# Nanobody design review: the SdhE interface

The target, FAD assembly factor SdhE from Thiohalophilus: MTMLTDSTPEQSRIYWQCRRGMLELDLMLQPFVENHFTRLTQQQRDALATLLTYPDQQLLDYLLGYGVPHDKDVADVAEQIRNAAGT

The starting nanobody: QVQLQESGGGSVQAGGSLTLSCAASGYTDNIAVMGWFRQAPGKENEGVAAIFSSDGGTTYADSVKGRFTISRDNAKDTVYLRMNSLKPEDTAIYYCASLSRDPRRGSFLDYWGQGTQVTVSS

Computed backbone of the complex, before any changes:
Amino acid sequence: MTMLTDSTPEQSRIYWQCRRGMLELDLMLQPFVENHFTRLTQQQRDALATLLTYPDQQLLDYLLGYGVPHDKDVADVAEQIRNAAGT
Amino acid sequence: QVQLQESGGGSVQAGGSLTLSCAASGYTDNIAVMGWFRQAPGKENEGVAAIFSSDGGTTYADSVKGRFTISRDNAKDTVYLRMNSLKPEDTAIYYCASLSRDPRRGSFLDYWGQGTQVTVSS
């Protein structure tokens, strides 16, 4: 089990990448990383990092469900982010 | 709780160099990341470079790789952005930003400087 402080460097790197400058992206990504990152497996964390490499418009389309990433792990994380924002 | 003060902005000819600095003060013990964003006229905010406290690792926007270098002094409360081979497209307001981790709640706290203008003439 990992305490929150043990994952802080990785979570901080990911959170920094969630600063996109587009309000809708920031409102979905930042709370997801704050609230869910520590419960993700390493495979899910790697997929999240990959998702964040996409350009802002493509990323937004995936998070809104207007497209599906080719990589299944990336697609699954995009769905998790969308579901967390919907609740 | 954290105040950021930028300096070093100004005007320069294309091909020139500038170094920006950002001094952090206040409650700086929990700063995890410091870095730079820029906003050009009519454009959205863009991340430029960041340096991470945990291992000193750095990241750069593709548009500045090989030309810009972020660094941190030994006190780790001041970061620098050395900008070489400047282009007119680099013209923007440059903002220092920091990310702190609130250890009690696990939240991230964002802090921003006032911005410093960099103007690159052709």

The site centred on the target helix running from Pro9 through Trp16, with neighbouring Thr8, Arg19 and Glu34. Binder residues, numbered sequentially rather than by an antibody scheme, approached it from all three CDRs and the framework. All structures and binding effects here were computed, and none is an experimental result.

## Round 1: valine 33 to aspartate, alanine 50 to valine

Per the model, this pair probably impaired recognition of the target. Both original residues packed against target Trp16, and the variant had no reliable pose. Burying a charge or adding bulk beside that ring may have been costly.

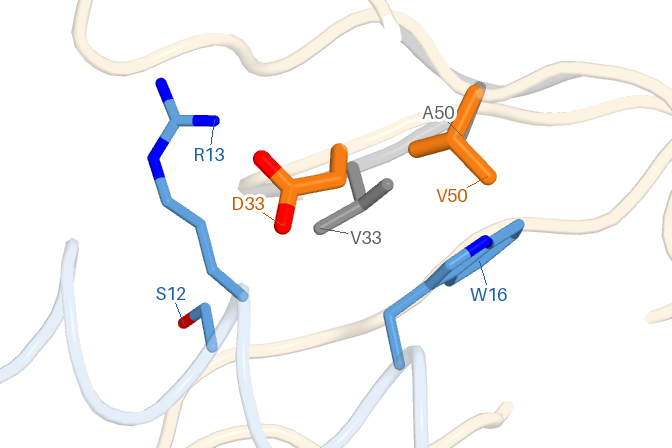
Asp33 and Val50 overlaid on the baseline pose near target Trp16, with old side chains gray, new ones orange and target residues blue. Dashes in these pictures mark polar contacts in a single prediction; the description keeps to bonds found in a majority of the models.

## Round 2: phenylalanine 52 to tyrosine, phenylalanine 108 to tyrosine

With both tyrosines, predicted binding was essentially untouched, and the baseline stayed. Binder Phe52 had rested on target Arg13 and Trp16, and Phe108 on target Gln11, Ser12, Tyr15 and Glu34. Retaining the rings may have sufficed, though the pose was uncertain.

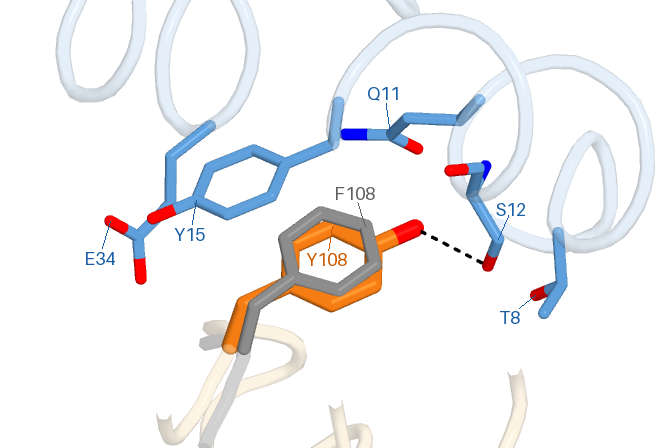
Phenylalanine 108 to tyrosine near target Gln11, Ser12 and Tyr15.

## Round 3: aspartate 55 to serine, phenylalanine 108 to leucine

With these mutations, binding was likely to be poorer. Serine could not reproduce binder Asp55's salt bridge to target Arg13, and leucine lacked Phe108's flat face. Either might explain the loss, but no dependable pose emerged.

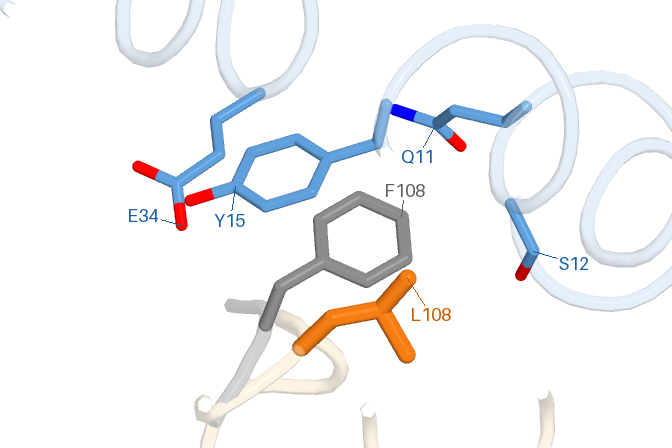
Leu108 overlaid on the baseline pose near target Ser12 and Tyr15.

## Round 4: phenylalanine 108 to glycine, aspartate 110 to glycine

Introducing two glycines lowered predicted affinity and left the pose unresolved. They removed binder Phe108's ring and Asp110's salt bridge to target Arg19, and may also have loosened CDR3.

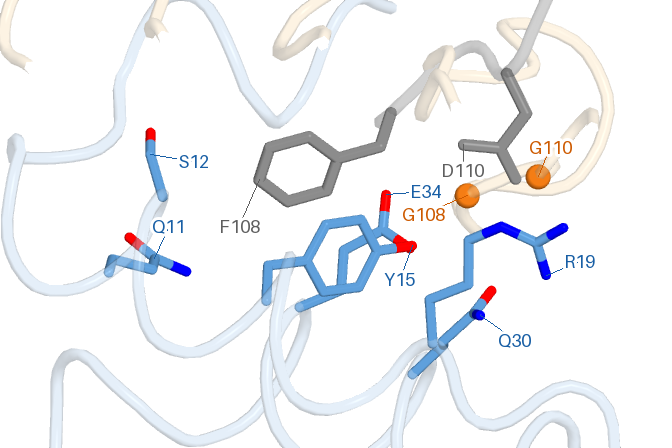
Gly108 and Gly110 near target Tyr15, Arg19 and Glu34.

## Round 5: alanine 50 to lysine, aspartate 55 to leucine

This variant's modelled binding was judged worse than the baseline's. It could not be placed confidently, but a long cation replacing binder Ala50 plausibly crowded target Trp16, while leucine gave up the charge pairing with target Arg13.

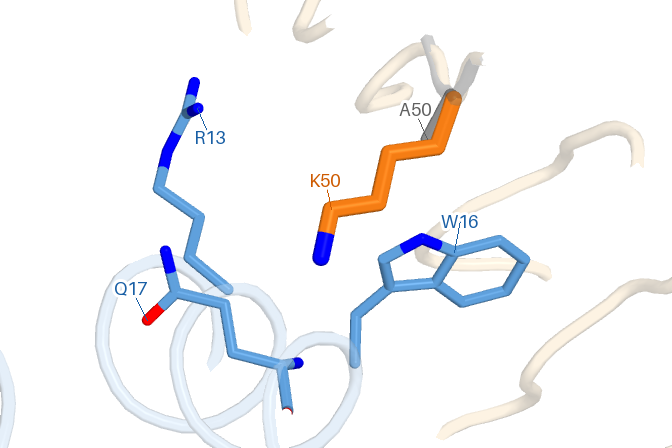
Lys50 overlaid on the baseline pose near target Arg13, Trp16 and Gln17.

## Round 6: phenylalanine 52 to asparagine, aspartate 55 to tyrosine

As a result of these mutations, predicted affinity decreased. Target Arg13 stood to lose both a hydrophobic neighbour and an acidic partner in CDR2, although the uncertain pose left that explanation tentative.

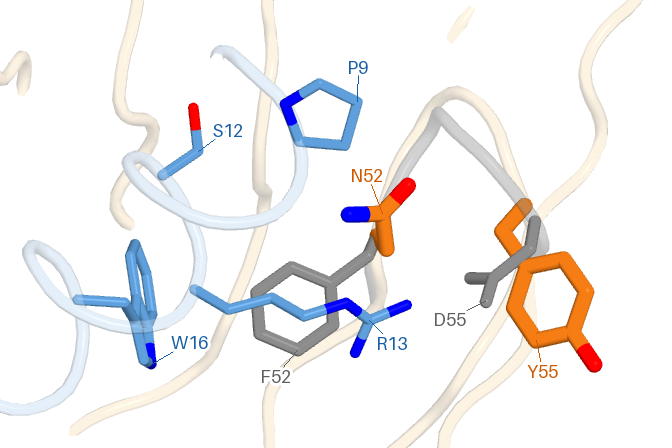
Asn52 and Tyr55 overlaid on the baseline pose near target Arg13 and Trp16.

## Round 7: alanine 32 to phenylalanine, phenylalanine 108 to tyrosine

Per the model, this combination probably weakened recognition. Binder Ala32 had only grazed target Ser12, and no trustworthy pose showed where a ring would fit. Tyr108 had been tolerated in round 2, so suspicion fell on Phe32.

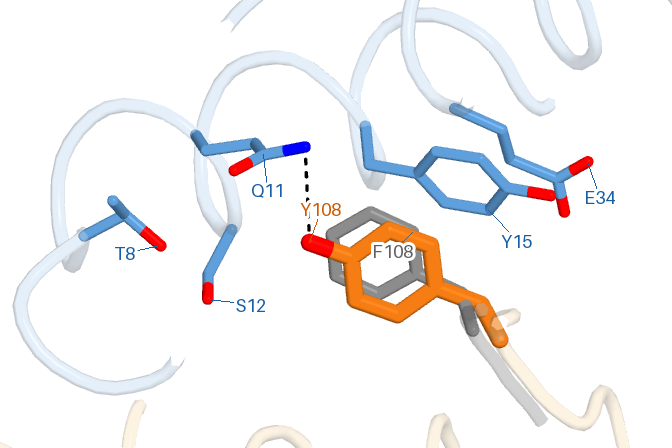
Phenylalanine 108 to tyrosine beside target Ser12, Tyr15 and Glu34.

## Round 8: alanine 97 to arginine, phenylalanine 108 to tyrosine

With these mutations, predicted binding improved, and the variant became the baseline. Binder Ala97 had scarcely reached target Trp16 and Arg19; arginine packed against both and hydrogen-bonded to the Trp16 backbone. Binder Tyr108 kept most of its predecessor's packing and its backbone hydrogen bond to target Glu34, adding hydrogen bonds to target Ser12, including its backbone.

Longer reach and a new hydroxyl apparently outweighed lost contacts, among them binder Ser98's backbone bond to target Arg19. Neither mutation was tested alone.

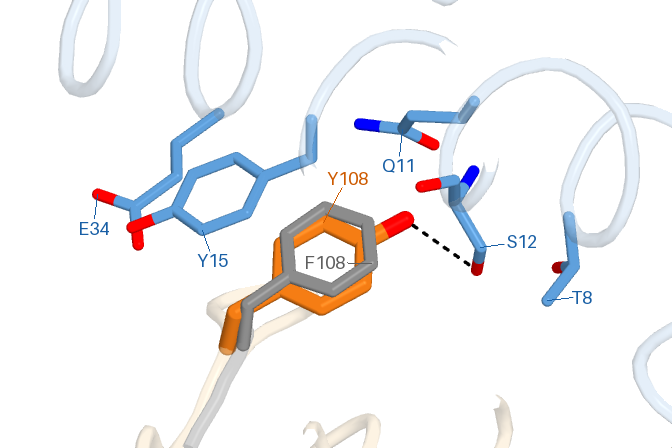
Phenylalanine 108 to tyrosine among target Gln11, Ser12, Tyr15 and Glu34.

## Round 9: serine 54 to tyrosine, tyrosine 108 to glycine

Binding was likely to be poorer with this pair, which gave no settled pose. Glycine discarded binder Tyr108's ring and hydroxyl, while tyrosine may have been too large where Ser54 met target Pro9.

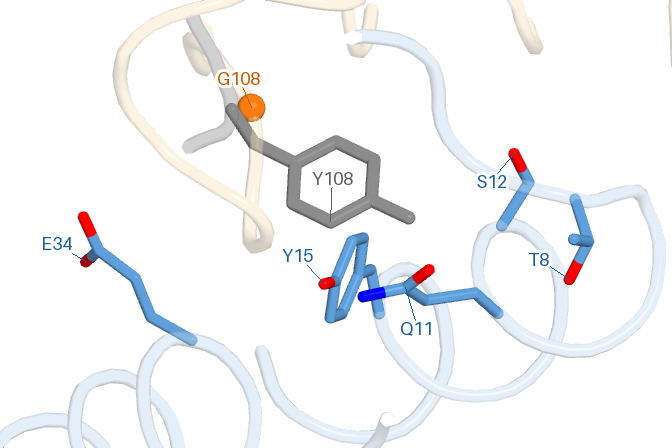
Tyrosine 108 to glycine near target Ser12 and Tyr15.

## Round 10: glycine 35 to arginine, arginine 97 to proline

Introducing these mutations sharply lowered predicted affinity. Binder Gly35 lay just within reach of target Trp16, perhaps leaving no room for arginine, and proline could not donate Arg97's hydrogen bond. No reliable pose was available to confirm either reading.

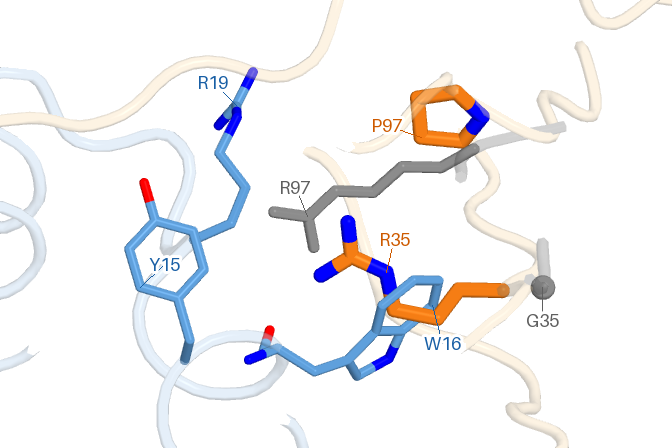
Arg35 and Pro97 overlaid on the baseline pose near target Trp16 and Arg19.

## Round 11: arginine 101 to tyrosine, tyrosine 108 to valine

This variant's modelled binding was judged worse, and its placement was doubtful. Binder Arg101 had packed on target Thr8. Tyr108 had made much broader contact, which a short valine seemed unlikely to replace.

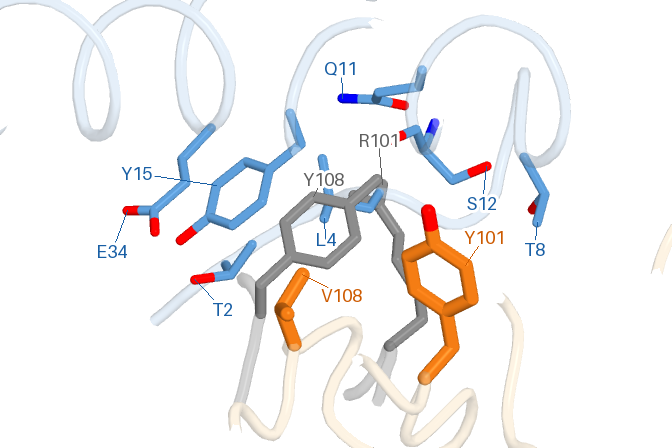
Tyr101 and Val108 near target Thr8, Gln11, Ser12 and Tyr15.

## Round 12: phenylalanine 52 to isoleucine, arginine 101 to tyrosine

As a result of this pair, predicted affinity increased greatly, setting a new baseline. Binder Ile52 kept phenylalanine's contact with target Arg13 and added Pro9. Binder Tyr101 lay against target Asp6 and Ser7, whereas arginine had met Thr8.

The pose shifted: binder Val33 gained target Ser12, Thr59 gained target Arg13, and Asp55 replaced Ser54 against target Pro9. A compact hydrophobe and a ring on the N-terminal loop may together have seated the binder better. The result also pointed to Val108 as round 11's likelier liability.

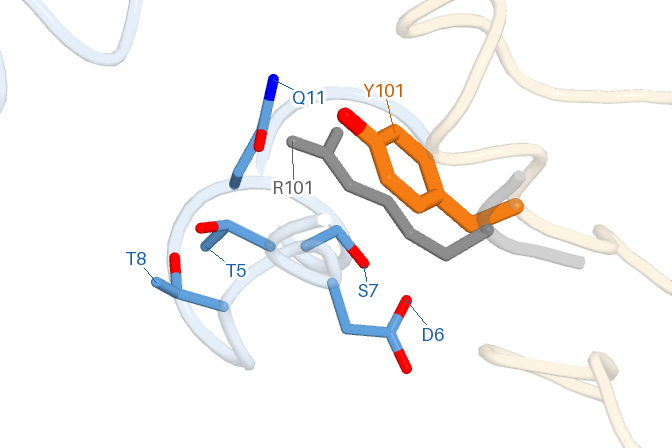
Arginine 101 to tyrosine beside target Asp6, Ser7 and Thr8.

## Round 13: valine 33 to methionine, isoleucine 52 to tryptophan

Per the model, these mutations probably impaired recognition severely. Binder Val33 had fitted against target Ser12 and Trp16, and Ile52 against target Pro9 and Arg13. Enlarging both may have crowded the helix, though no convincing pose resulted.

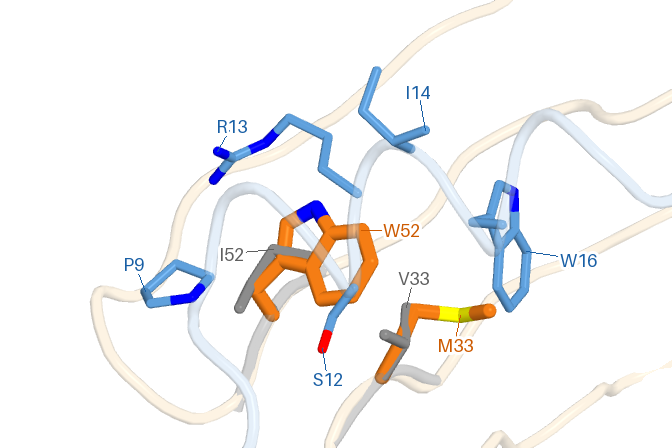
Met33 and Trp52 overlaid on the baseline pose near target Pro9, Ser12, Arg13 and Trp16.

## Round 14: arginine 97 to alanine, tyrosine 108 to valine

With this pair, predicted binding was heavily compromised and the pose became unreliable. Both replacements lacked the reach and side-chain hydrogen bonding that had presumably secured CDR3 to target Trp16 and Ser12.

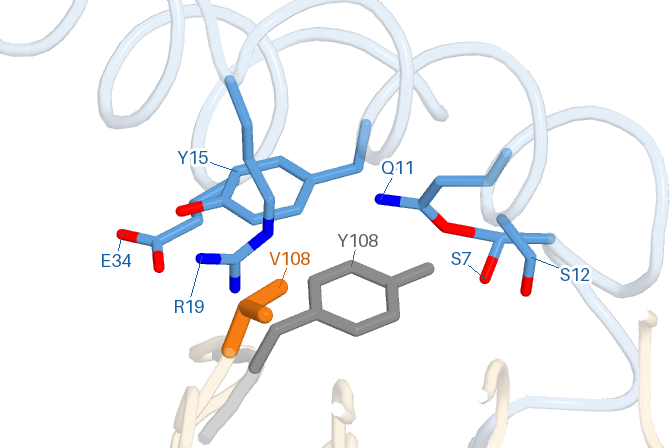
Tyrosine 108 to valine near target Ser7, Ser12 and Tyr15.

## Round 15: alanine 50 to proline, arginine 97 to proline

With two prolines, binding was likely to be much poorer. Both still packed on target Trp16, but binder Arg97's hydrogen bond vanished, as did binder contacts from Thr59 to target Arg13 and Arg104 to target Leu4. A regained salt bridge from binder Asp110 to target Arg19 did not compensate. The contacts hardly explained so large a drop; proline may have strained the binder's strands.

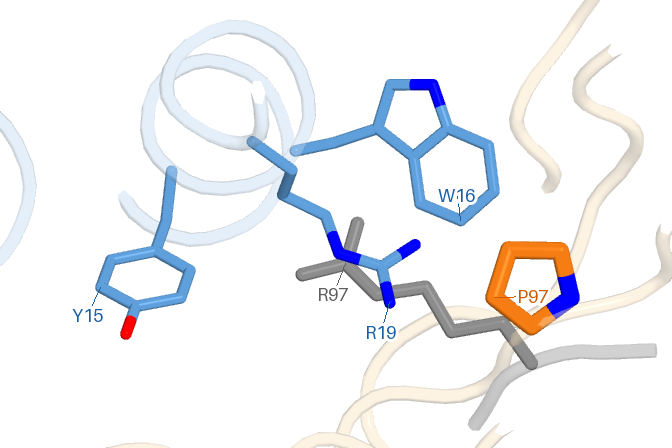
Arginine 97 to proline near target Tyr15, Trp16 and Arg19.

## Round 16: alanine 32 to lysine, serine 53 to threonine

Introducing these mutations raised predicted affinity, and both joined the baseline. Binder Ala32 had only brushed target Ser7 and Ser12, whereas lysine reached a salt bridge with target Asp6. Position 53 made no consistent contact before or after, so lysine was the likelier, though unproven, contributor. Binder Phe37 lost target Arg19, and Asp55 lost target Pro9.

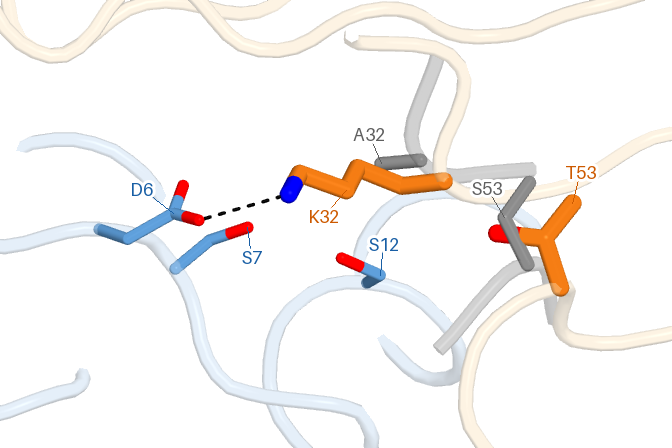
Lys32 and Thr53 shown with target Asp6, Ser7 and Ser12.

## Round 17: lysine 32 to phenylalanine, tyrosine 108 to valine

This variant's modelled binding was judged far worse, with no dependable pose. Losing both the charge facing target Asp6 and the hydroxyl facing target Ser12 offered a plausible explanation.

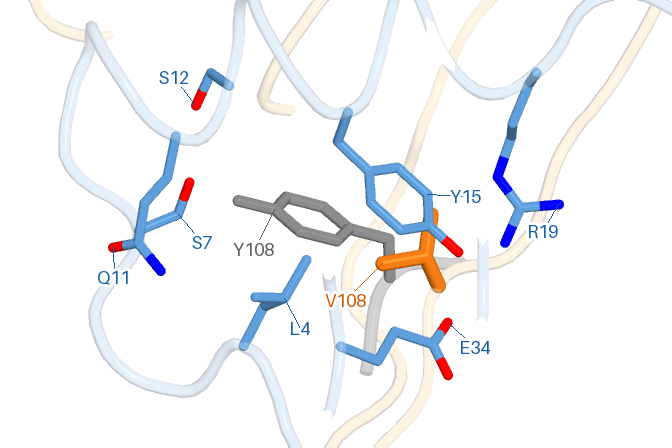
Tyrosine 108 to valine near target Gln11, Ser12, Tyr15 and Glu34.

## The resulting design

The best design came from round 16: QVQLQESGGGSVQAGGSLTLSCAASGYTDNIKVMGWFRQAPGKENEGVAAIITSDGGTTYADSVKGRFTISRDNAKDTVYLRMNSLKPEDTAIYYCRSLSYDPRRGSYLDYWGQGTQVTVSS

It carried Lys32, Ile52, Thr53, Arg97, Tyr101 and Tyr108. Its predicted binding was far better than the starting nanobody's, and its interface was modelled with confidence.

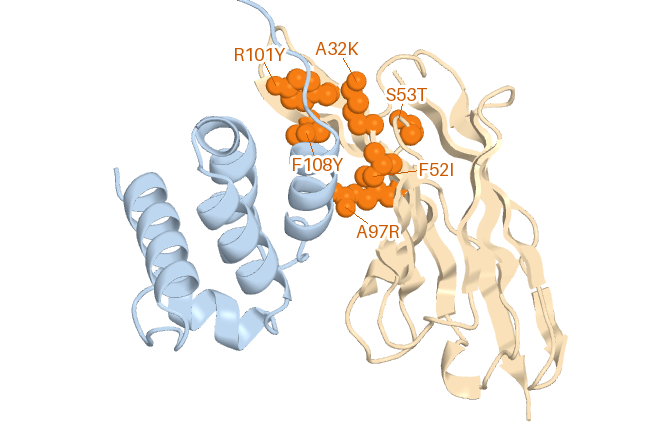
The final complex, with the target pale blue, the binder pale orange and mutated side chains as orange spheres.

## What the predictions favored

Target Trp16 was the hub, surrounded by binder Val33, Phe37, Ala50, Arg97 and Leu99. The predictions favored small nonpolar residues at binder positions 33 and 50, and an arginine at 97 long enough to pack and donate a hydrogen bond. At 108 they favored tyrosine, with its ring against target Gln11 and Tyr15 and its hydroxyl available to Ser12.

Toward the target's N-terminus, they favored a compact hydrophobe at binder position 52 against Pro9 and Arg13, an aromatic ring at 101 against Asp6 and Ser7, and a positive charge at 32 opposite Asp6. Binder Glu44 remained near target Asp56, a possible repulsion that went untested.

The choices to avoid were a nonaromatic residue at binder position 108, proline at 97, phenylalanine at 32, and added bulk or charge at 33, 35 or 50. Replacing binder Asp55 also accompanied predicted losses, though its salt bridge was absent from the final model. Because every mutation came paired, these preferences remained inferences.